A phenylalanine on a loop near the N-terminus offers its aromatic ring at one side of this binding site, beside a largely hydrophobic strand with backbone groups free to pair. The target is a NUDIX domain-containing protein from Candidatus Binataceae, and the binder is a 66-residue miniprotein. All structures and outcomes here are computed predictions, not measurements.

Target sequence: MAEHRFYFGAHAAIAHEGKILILKRAPEMTYRPGCWDLPGGHLALGESIEECLLREIVEETGLAAEIDRIVALHKTPEDPYIQALYACRLHGEPGPVRLRPYEHTGYRWVTVAELPSVGELIPYLGGIIRRGLLEYIR

Starting binder: SKYRVRRITKEEMLEVLEEIQDKEWDAEVREKEDEVEVYIYIEGEDDDEPDRVYIISKKDFLEVLR

Predicted structure:
Amino acid sequence: MAEHRFYFGAHAAIAHEGKILILKRAPEMTYRPGCWDLPGGHLALGESIEECLLREIVEETGLAAEIDRIVALHKTPEDPYIQALYACRLHGEPGPVRLRPYEHTGYRWVTVAELPSVGELIPYLGGIIRRGLLEYIR
Amino acid sequence: SKYRVRRITKEEMLEVLEEIQDKEWDAEVREKEDEVEVYIYIEGEDDDEPDRVYIISKKDFLEVLR
């Protein structure tokens, strides 16, 4: 029978000077191309959710971030994954964000107040914003 | 205080995860020193207060995220 009980995604709210890092999904992505997303990915068998998240942050952004804590579990109708949101911080000033262009084509540092106006957000992030779950970022 | 705070086991937390997955509930999570508080919000106009609040050991909480 199944050894894996749930499908988890893990995403990082990487905060720096009151702003959060968002990534624009590449047009080549199958799911929600062109939407704004957070760094993160899906949990694979054999790694912890925090190990997955730290690996994804480095791979997708090149940034050295630390996980502070989990802040939410969120599920939307279209997403087969329960999305775990993590508060993260940087080890000092951010270097340039280095993207994988087949996954993401752009990035921005924005305030939480700016998020509704940046363009189309991936659905889980829209839900997180509506719930006020990012308001701790100042 | 419209909700009850309830301490739950690992097995009960797995049931909570099933409900999040199946009924698309949202959870705010607050980590404390040794425990995690899970605040459940079920769809509705009144989002100011959680519908359910659970407390679980941090160890057990991390074990169910697999």

That phenylalanine is target Phe6, initially covered by Leu17, Glu18 and Gln21 of the binder's first helix. On the binder's first strand, Ala27 and Val29 make backbone hydrogen bonds to target Leu73 and Val71. The second helix sets Phe61 against target Ile70 and Leu73, and its Leu65 against target Phe8 and Ile49.

Each variant is built from and compared with the reference, the best binder so far.

## Variant 1

This binder carries aspartate 47 to tyrosine, valine 64 to phenylalanine and arginine 66 to phenylalanine, and is predicted to fall far short of the reference. No reliable complex emerges. In the reference, Asp47 grazes target Arg131, while the binder's Val64 and Arg66 skim the surface around target Phe8. These margins may not accommodate rings, though such faint contacts explain little.

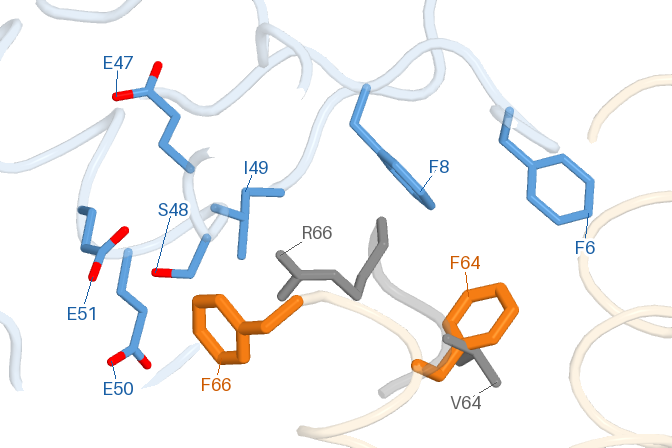
Arginine 66 and valine 64 to phenylalanine, overlaid on the earlier pose near target Phe6, Phe8 and Ile49, with old side chains gray, new ones orange and target residues blue. Dashes in these pictures mark polar contacts in a single prediction; the text follows the consensus of the predictions, so the two can differ.

## Variant 2

The bottom line on glutamine 21 to methionine, glutamate 31 to arginine and aspartate 47 to glutamine is much poorer predicted binding. The binder's placement becomes uncertain. Its Gln21 normally lies against target Phe6 and Ile82, and its Glu31 against target Arg69. Putting an arginine beside an arginine is one plausible cost.

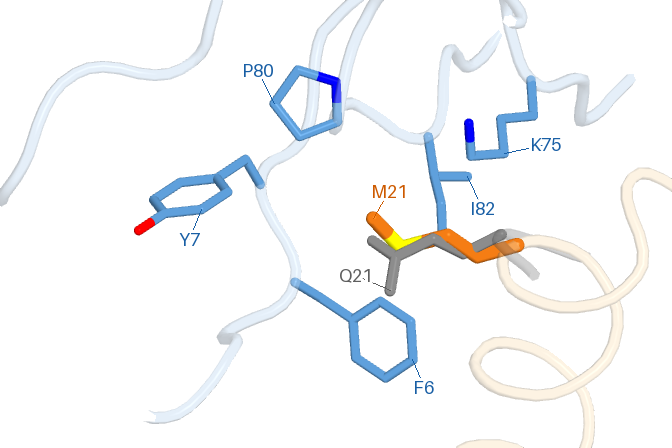
Glutamine 21 to methionine, with target Phe6, Lys75 and Ile82.

## Variant 3

For glutamate 28 to aspartate, aspartate 47 to asparagine and leucine 65 to isoleucine, the computed effect on binding is unfavorable. Binder Asp28 gains a salt bridge to target Arg131, but the binder's Ile65 loses target Ile49, and its Ile20 and Phe61 lose target Leu73. Isoleucine branches nearer the backbone than leucine and may span this hydrophobic patch less well.

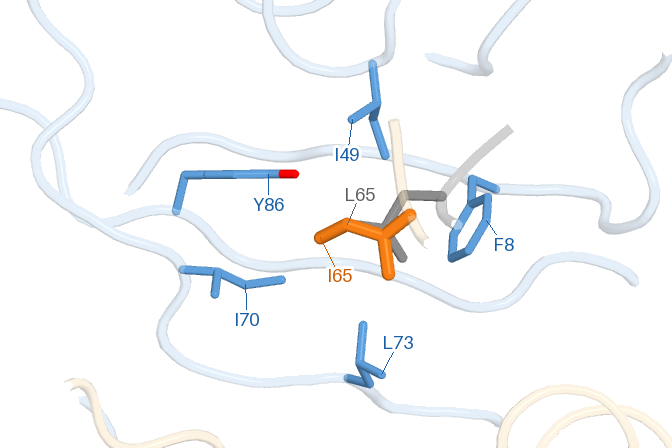
Leucine 65 to isoleucine, with target Phe8, Ile49 and Leu73.

## Variant 4

In this binder, methionine 13 to phenylalanine, leucine 14 to tyrosine and aspartate 47 to glutamate leave predicted binding about the same. The new Tyr14 settles against target Phe6, while the new Phe13 only brushes target Leu73. Binder Leu17 trades target Phe8 for Ile82, and binder Ile20 loses its packing, so gains and losses may cancel. The reference stays.

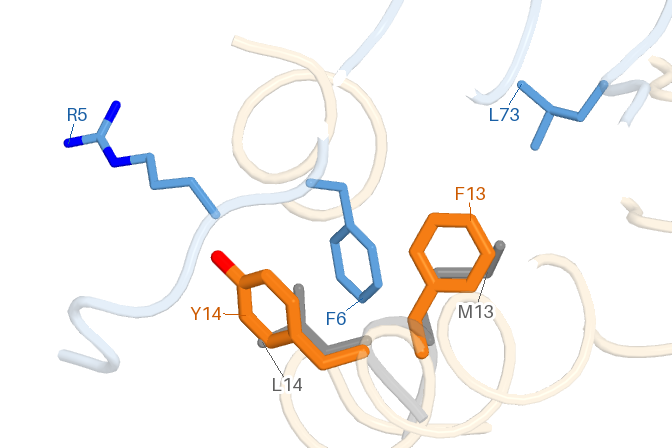
Leucine 14 to tyrosine and methionine 13 to phenylalanine, with target Arg5, Phe6 and Leu73.

## Variant 5

Carrying glutamate 33 to lysine, aspartate 34 to asparagine and leucine 62 to phenylalanine, the binder far outperforms the reference in predicted binding. On the second helix, Leu62 only grazes target Glu50, whereas Phe62 rests against target Ile70. Binder Leu17 gains target Ile82 and binder Val29 gains target Leu73, although the binder's Ile20 leaves that leucine and its Asp26 loses a hydrogen bond to target His74.

The ring plausibly extends the hydrophobic interface. The loop swaps make no lasting target contact, but they remove negative charge and may contribute too. All three carry forward into the new reference.

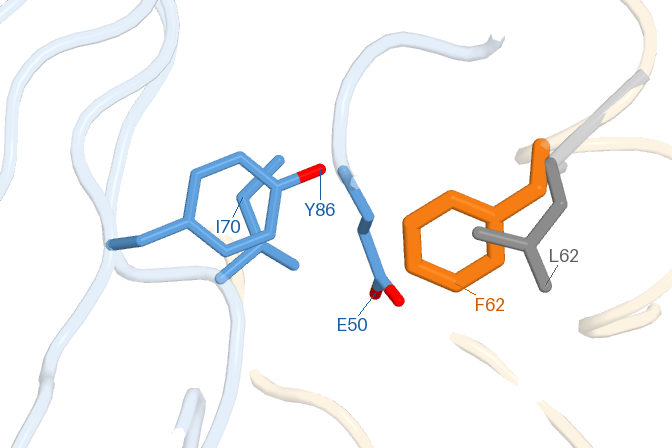
Leucine 62 to phenylalanine, with target Glu50, Ile70 and Tyr86.

## Variant 6

The verdict on leucine 14 to arginine, valine 36 to isoleucine and tyrosine 41 to tryptophan is much weaker modelled binding. No dependable arrangement is found. In the reference, Leu14 skims target Arg5 and Phe6, binder Val36 has no steady target partner, and binder Tyr41 lies against target Arg131. Added charge or bulk could be responsible.

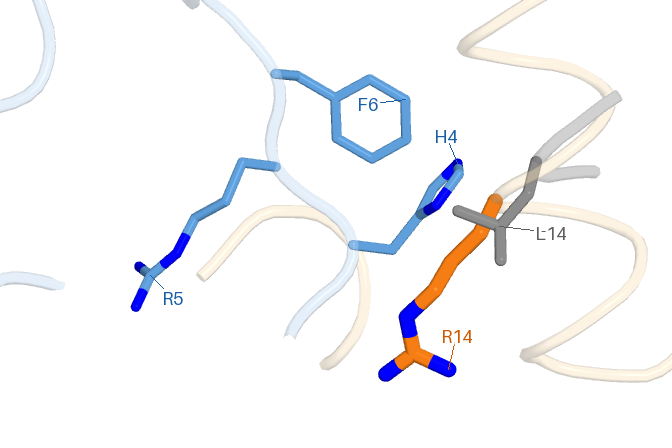
Leucine 14 to arginine, with target His4, Arg5 and Phe6.

## Variant 7

For leucine 14 to arginine, lysine 23 to tyrosine and tyrosine 41 to tryptophan, the predicted effect is strongly unfavorable. The complex is again unresolved. Binder Lys23 has no stable target contact to lose, and the swaps shared with variant 6 draw suspicion. Arginine might repel target Arg5, or the larger indole might fit poorly against target Arg131; these variants cannot separate the two.

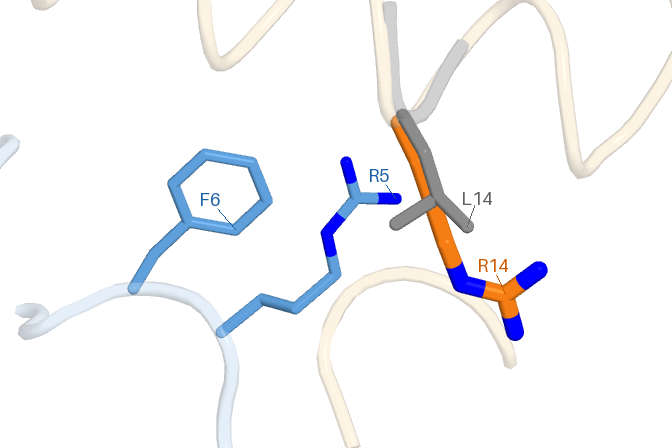
Leucine 14 to arginine, overlaid on the earlier pose beside target Arg5 and Phe6.

## Variant 8

Here leucine 14 to methionine, glutamate 28 to leucine and leucine 65 to phenylalanine reduce predicted binding. The new Met14 meets target Phe6, the new Leu28 keeps target Leu133, and the new Phe65 adds target Leu73. However, binder Val29 loses that same leucine, and binder Leu17 loses target Ile82. The larger ring may rearrange the packing without improving it.

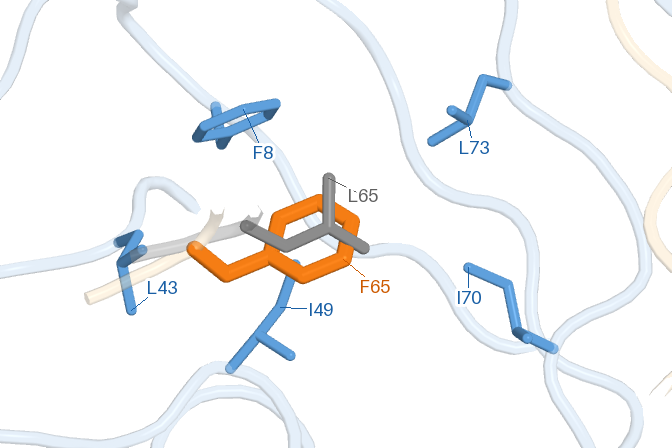
Leucine 65 to phenylalanine, with target Phe8, Ile49 and Leu73.

## Variant 9

With leucine 17 to tryptophan, glutamate 24 to aspartate and valine 29 to arginine, the binder is expected to bind far less well than the reference. It finds no trustworthy position. Binder Val29 ordinarily nestles along target Ile70 to Leu73, a nonpolar stretch likely to disfavor a long, charged side chain. Tryptophan may also crowd the space among target Phe6, Phe8 and Ile82.

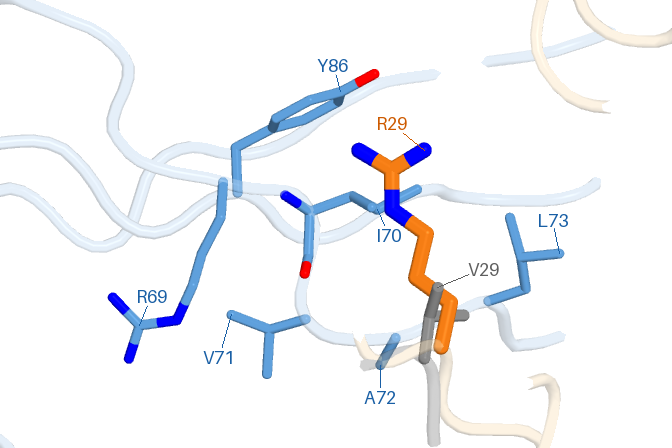
Valine 29 to arginine, overlaid on the earlier pose near target Ile70, Val71 and Leu73.

## Variant 10

The bottom line on leucine 17 to phenylalanine, glutamate 24 to arginine and valine 64 to phenylalanine is far poorer computed binding. Binder Phe17 keeps target Phe6 and Phe8 but exchanges Ile82 for Leu73, and binder Phe64 stays peripheral. The new Arg24 retains target Pro77 and loses Lys75, perhaps because the two positive side chains repel.

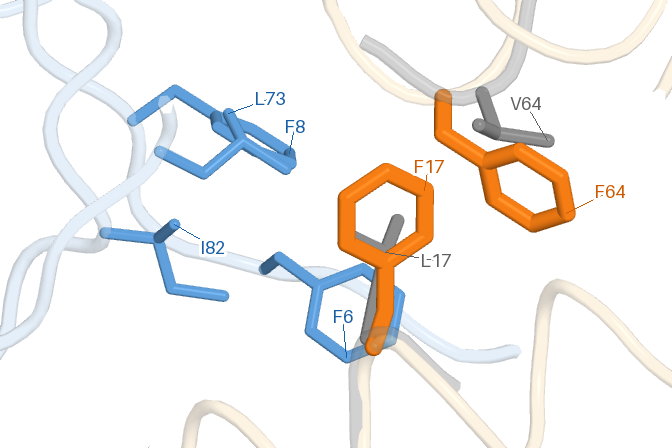
Leucine 17 and valine 64 to phenylalanine, with target Phe6, Phe8, Leu73 and Ile82.

## Variant 11

For glutamate 24 to tryptophan, aspartate 26 to glutamine and valine 29 to phenylalanine, the modelled effect is very unfavorable. The binding geometry is left in doubt. The binder gives up acidic side chains near target Lys75, and a ring replaces the compact valine paired with target Val71. Either change could unsettle the strand pairing.

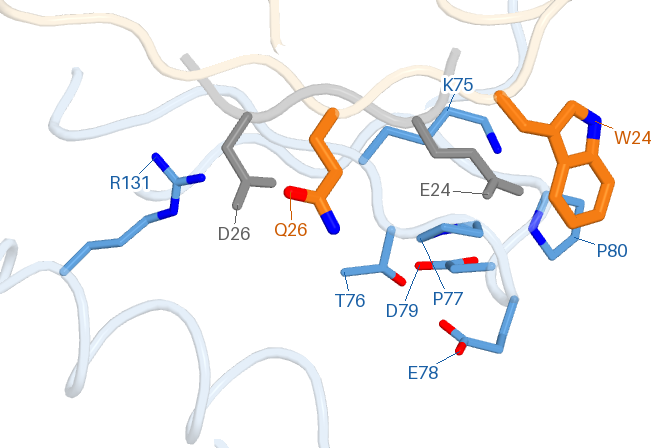
Glutamate 24 to tryptophan and aspartate 26 to glutamine, with target Lys75, Pro77 and Arg131.

## Variant 12

In this binder, isoleucine 20 to valine, glutamate 24 to glutamine and leucine 65 to proline sharply reduce predicted binding. No convincing complex forms. Proline lacks the amide hydrogen a helix uses and probably disturbs the turn that presents Leu65 to target Phe8 and Ile49. The other swaps trim a marginal contact and remove a charge beside target Lys75.

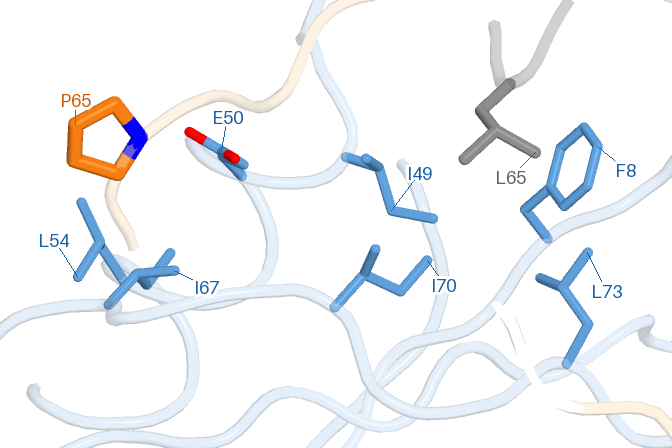
Leucine 65 to proline, overlaid on the earlier pose near target Phe8, Ile49 and Ile70.

## Variant 13

This binder carries glutamine 21 to glutamate, aspartate 46 to asparagine and serine 57 to proline, and roughly matches the reference in predicted binding. Glu21, shaped much like glutamine, keeps target Phe6 and Ile82. Binder positions 46 and 57 make no lasting target contact, and binder Leu65 loses target Ile49 without evident cost. The swaps are not kept.

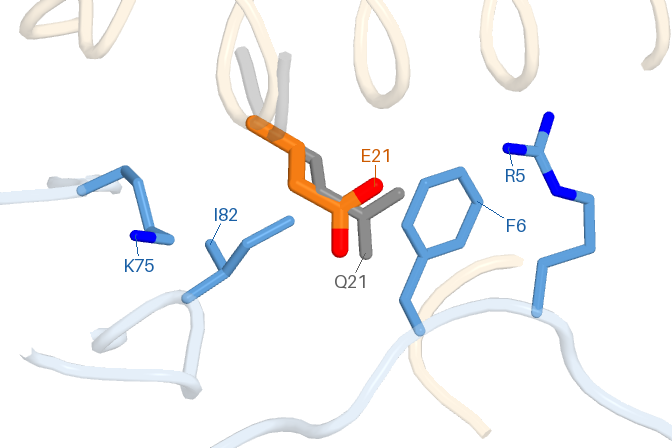
Glutamine 21 to glutamate, with target Phe6, Lys75 and Ile82.

## Variant 14

The verdict on leucine 14 to arginine, aspartate 22 to glycine and lysine 23 to tyrosine is greatly improved predicted binding. Binder Arg14 now lies against target Phe6, while the new Gly22 and Tyr23 only brush the target loop around Pro77. Their unchanged neighbor Glu24 shifts from target Lys75 to His74 and Thr76 and forms a salt bridge with target Arg130. Binder Leu17 and Gln21 give up target Ile82 and Phe6, respectively.

Glycine permits backbone angles that other residues resist and may let the binder loop reseat, although no swap is isolated. Variant 7 shares Arg14 and Tyr23, so the contrast points to Gly22 helping, Trp41 hurting, or both. All three swaps carry forward into the new reference.

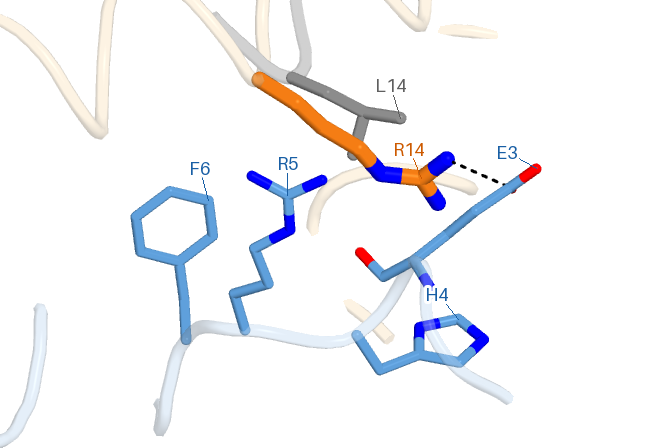
Leucine 14 to arginine, with target Glu3, His4, Arg5 and Phe6.

## Variant 15

For lysine 2 to arginine, arginine 14 to leucine and glutamine 21 to serine, the computed effect is essentially null. Leucine meets target Phe6 just as arginine does, suggesting that Arg14 is not essential to the preceding gain. Binder position 21 still only skims target Lys75 and Pro77, and position 2 stays unengaged. The reference is unchanged.

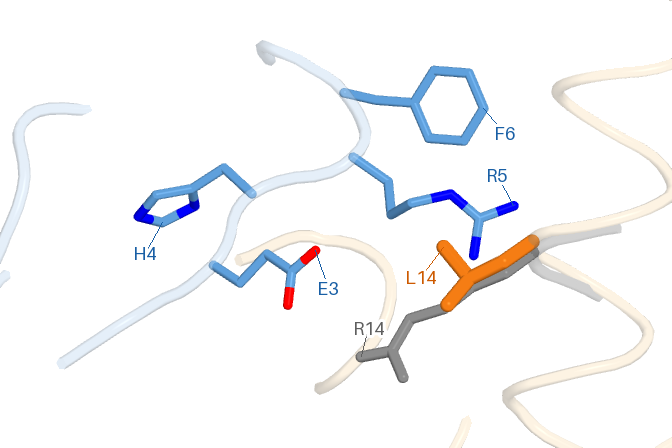
Arginine 14 to leucine, with target Arg5 and Phe6.

## Variant 16

Here glutamate 24 to aspartate, phenylalanine 61 to asparagine and arginine 66 to valine greatly reduce modelled binding. The binder cannot be placed reliably. Aspartate keeps the charge of Glu24 but may be too short to reach target Arg130. Asparagine removes the ring covering target Ile70 and Leu73, probably a greater loss than the light contacts of binder Arg66.

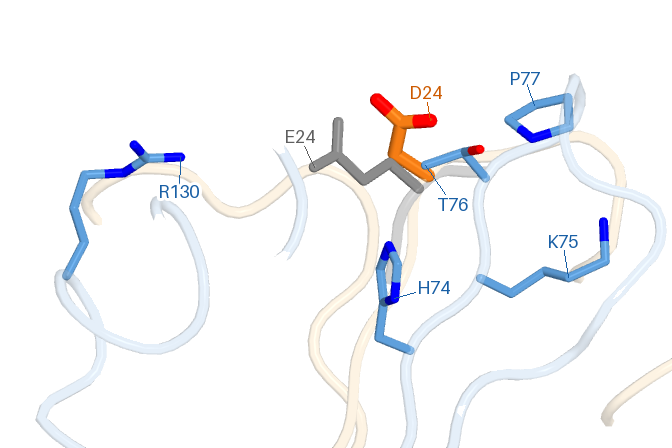
Glutamate 24 to aspartate, with target His74, Thr76 and Arg130.

## Variant 17

Carrying glycine 22 to leucine, glutamate 24 to asparagine and arginine 66 to alanine, the binder falls far below the reference in predicted binding. Its Asn24 hydrogen-bonds to target Lys75, but the salt bridge to target Arg130 is gone. Binder Trp25 also loses its packing against target Leu73 and Lys75 and its backbone hydrogen bond to the latter. Neither Leu22 nor Ala66 steadily engages the target. A stiffer loop without its charged anchor may displace the adjoining strand.

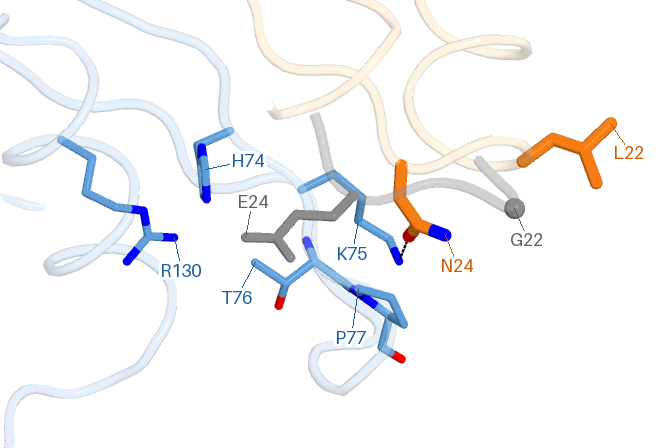
Glutamate 24 to asparagine and glycine 22 to leucine, with target Lys75, Pro77 and Arg130.

## Variant 18

The bottom line on tryptophan 25 to glutamine, valine 29 to tyrosine and valine 64 to methionine is much poorer expected binding. No well-defined complex results. Glutamine removes the binder's broad ring from target Leu73, Lys75 and Ile82, while tyrosine may crowd the pairing at target Val71. Both could matter more than replacing binder Val64, which only grazes target Phe8.

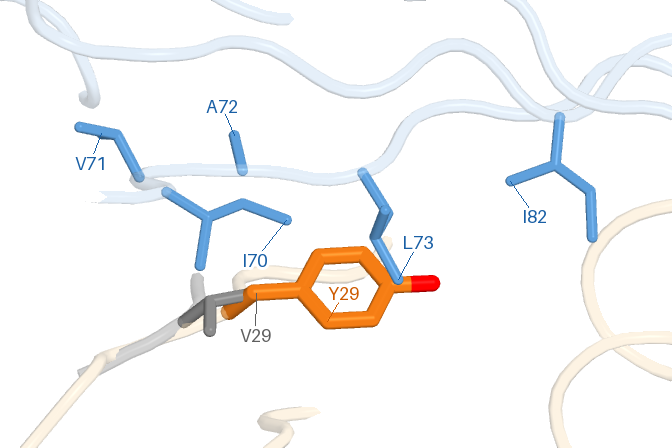
Valine 29 to tyrosine, overlaid on the earlier pose near target Ile70, Val71 and Leu73.

## Variant 19

For tyrosine 23 to lysine, tryptophan 25 to isoleucine and asparagine 34 to aspartate, the predicted effect is unfavorable. Binder Ile25 keeps the backbone bond to target Lys75 but no longer reaches Leu73 or Ile82, suggesting that the indole's breadth matters. The other swapped positions keep their slight or absent contacts. Elsewhere, binder Glu24 and Leu65 lose target His74 and Ile49, while target Arg5 gains a salt bridge with binder Glu11 but sits near the like-charged binder Arg14.

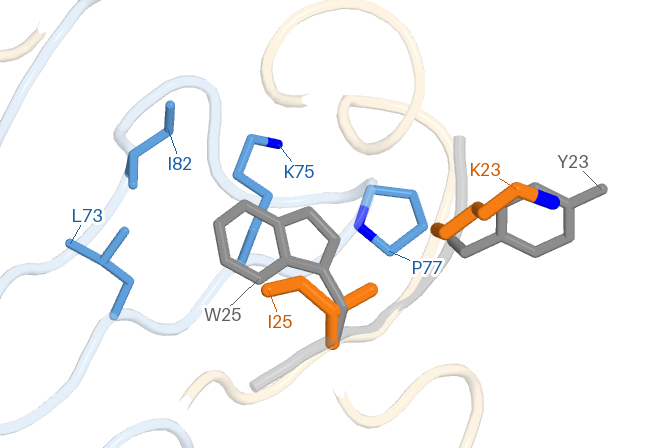
Tryptophan 25 to isoleucine and tyrosine 23 to lysine, with target Leu73, Lys75, Pro77 and Ile82.

## What the predictions favor

The best design is variant 14, which includes the swaps of variant 5 and is predicted to bind far better than the start.

Final binder: SKYRVRRITKEEMREVLEEIQGYEWDAEVREKKNEVEVYIYIEGEDDDEPDRVYIISKKDFFEVLR

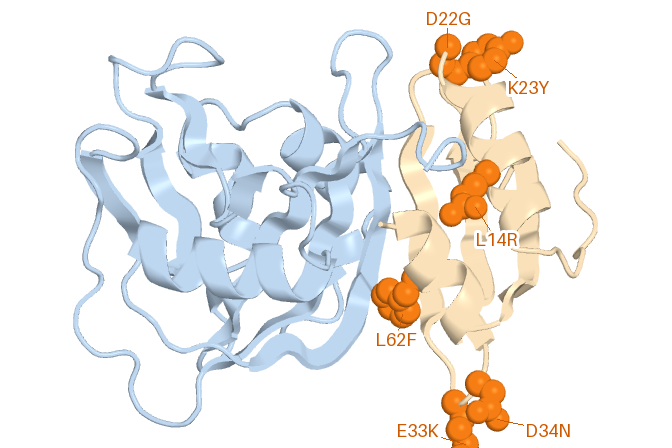
The whole final complex, with the target pale blue, the binder pale orange and side chains that differ from the start as orange spheres.

The predictions favor a binder strand whose positions 25, 27 and 29 pair with the backbone of target Lys75, Leu73 and Val71. Side-chain preferences are inferences, since the swaps come in groups. The strand appears to need a broad aromatic at 25 and a compact valine at 29. The preceding loop does best with glycine at 22 and a glutamate at 24 that reaches target Arg130, while binder Tyr41 and Asp48 engage target Arg131.

Hydrophobic packing completes the modelled interface: binder Phe61 and Phe62 against target Ile70, binder Leu65 against target Phe8 and Ile49, and binder Leu17 against target Phe6. Binder positions 14 and 21 tolerate several side chains.

The predictions disfavor designs with bulky or charged residues at 29, smaller ones at 25, aromatics at 17, a small polar residue at 61, tryptophan at 41, or any tested replacement for Glu24 or Leu65. Variants altering Val64 or Arg66 also fare poorly, although the light contacts at those positions do not explain why.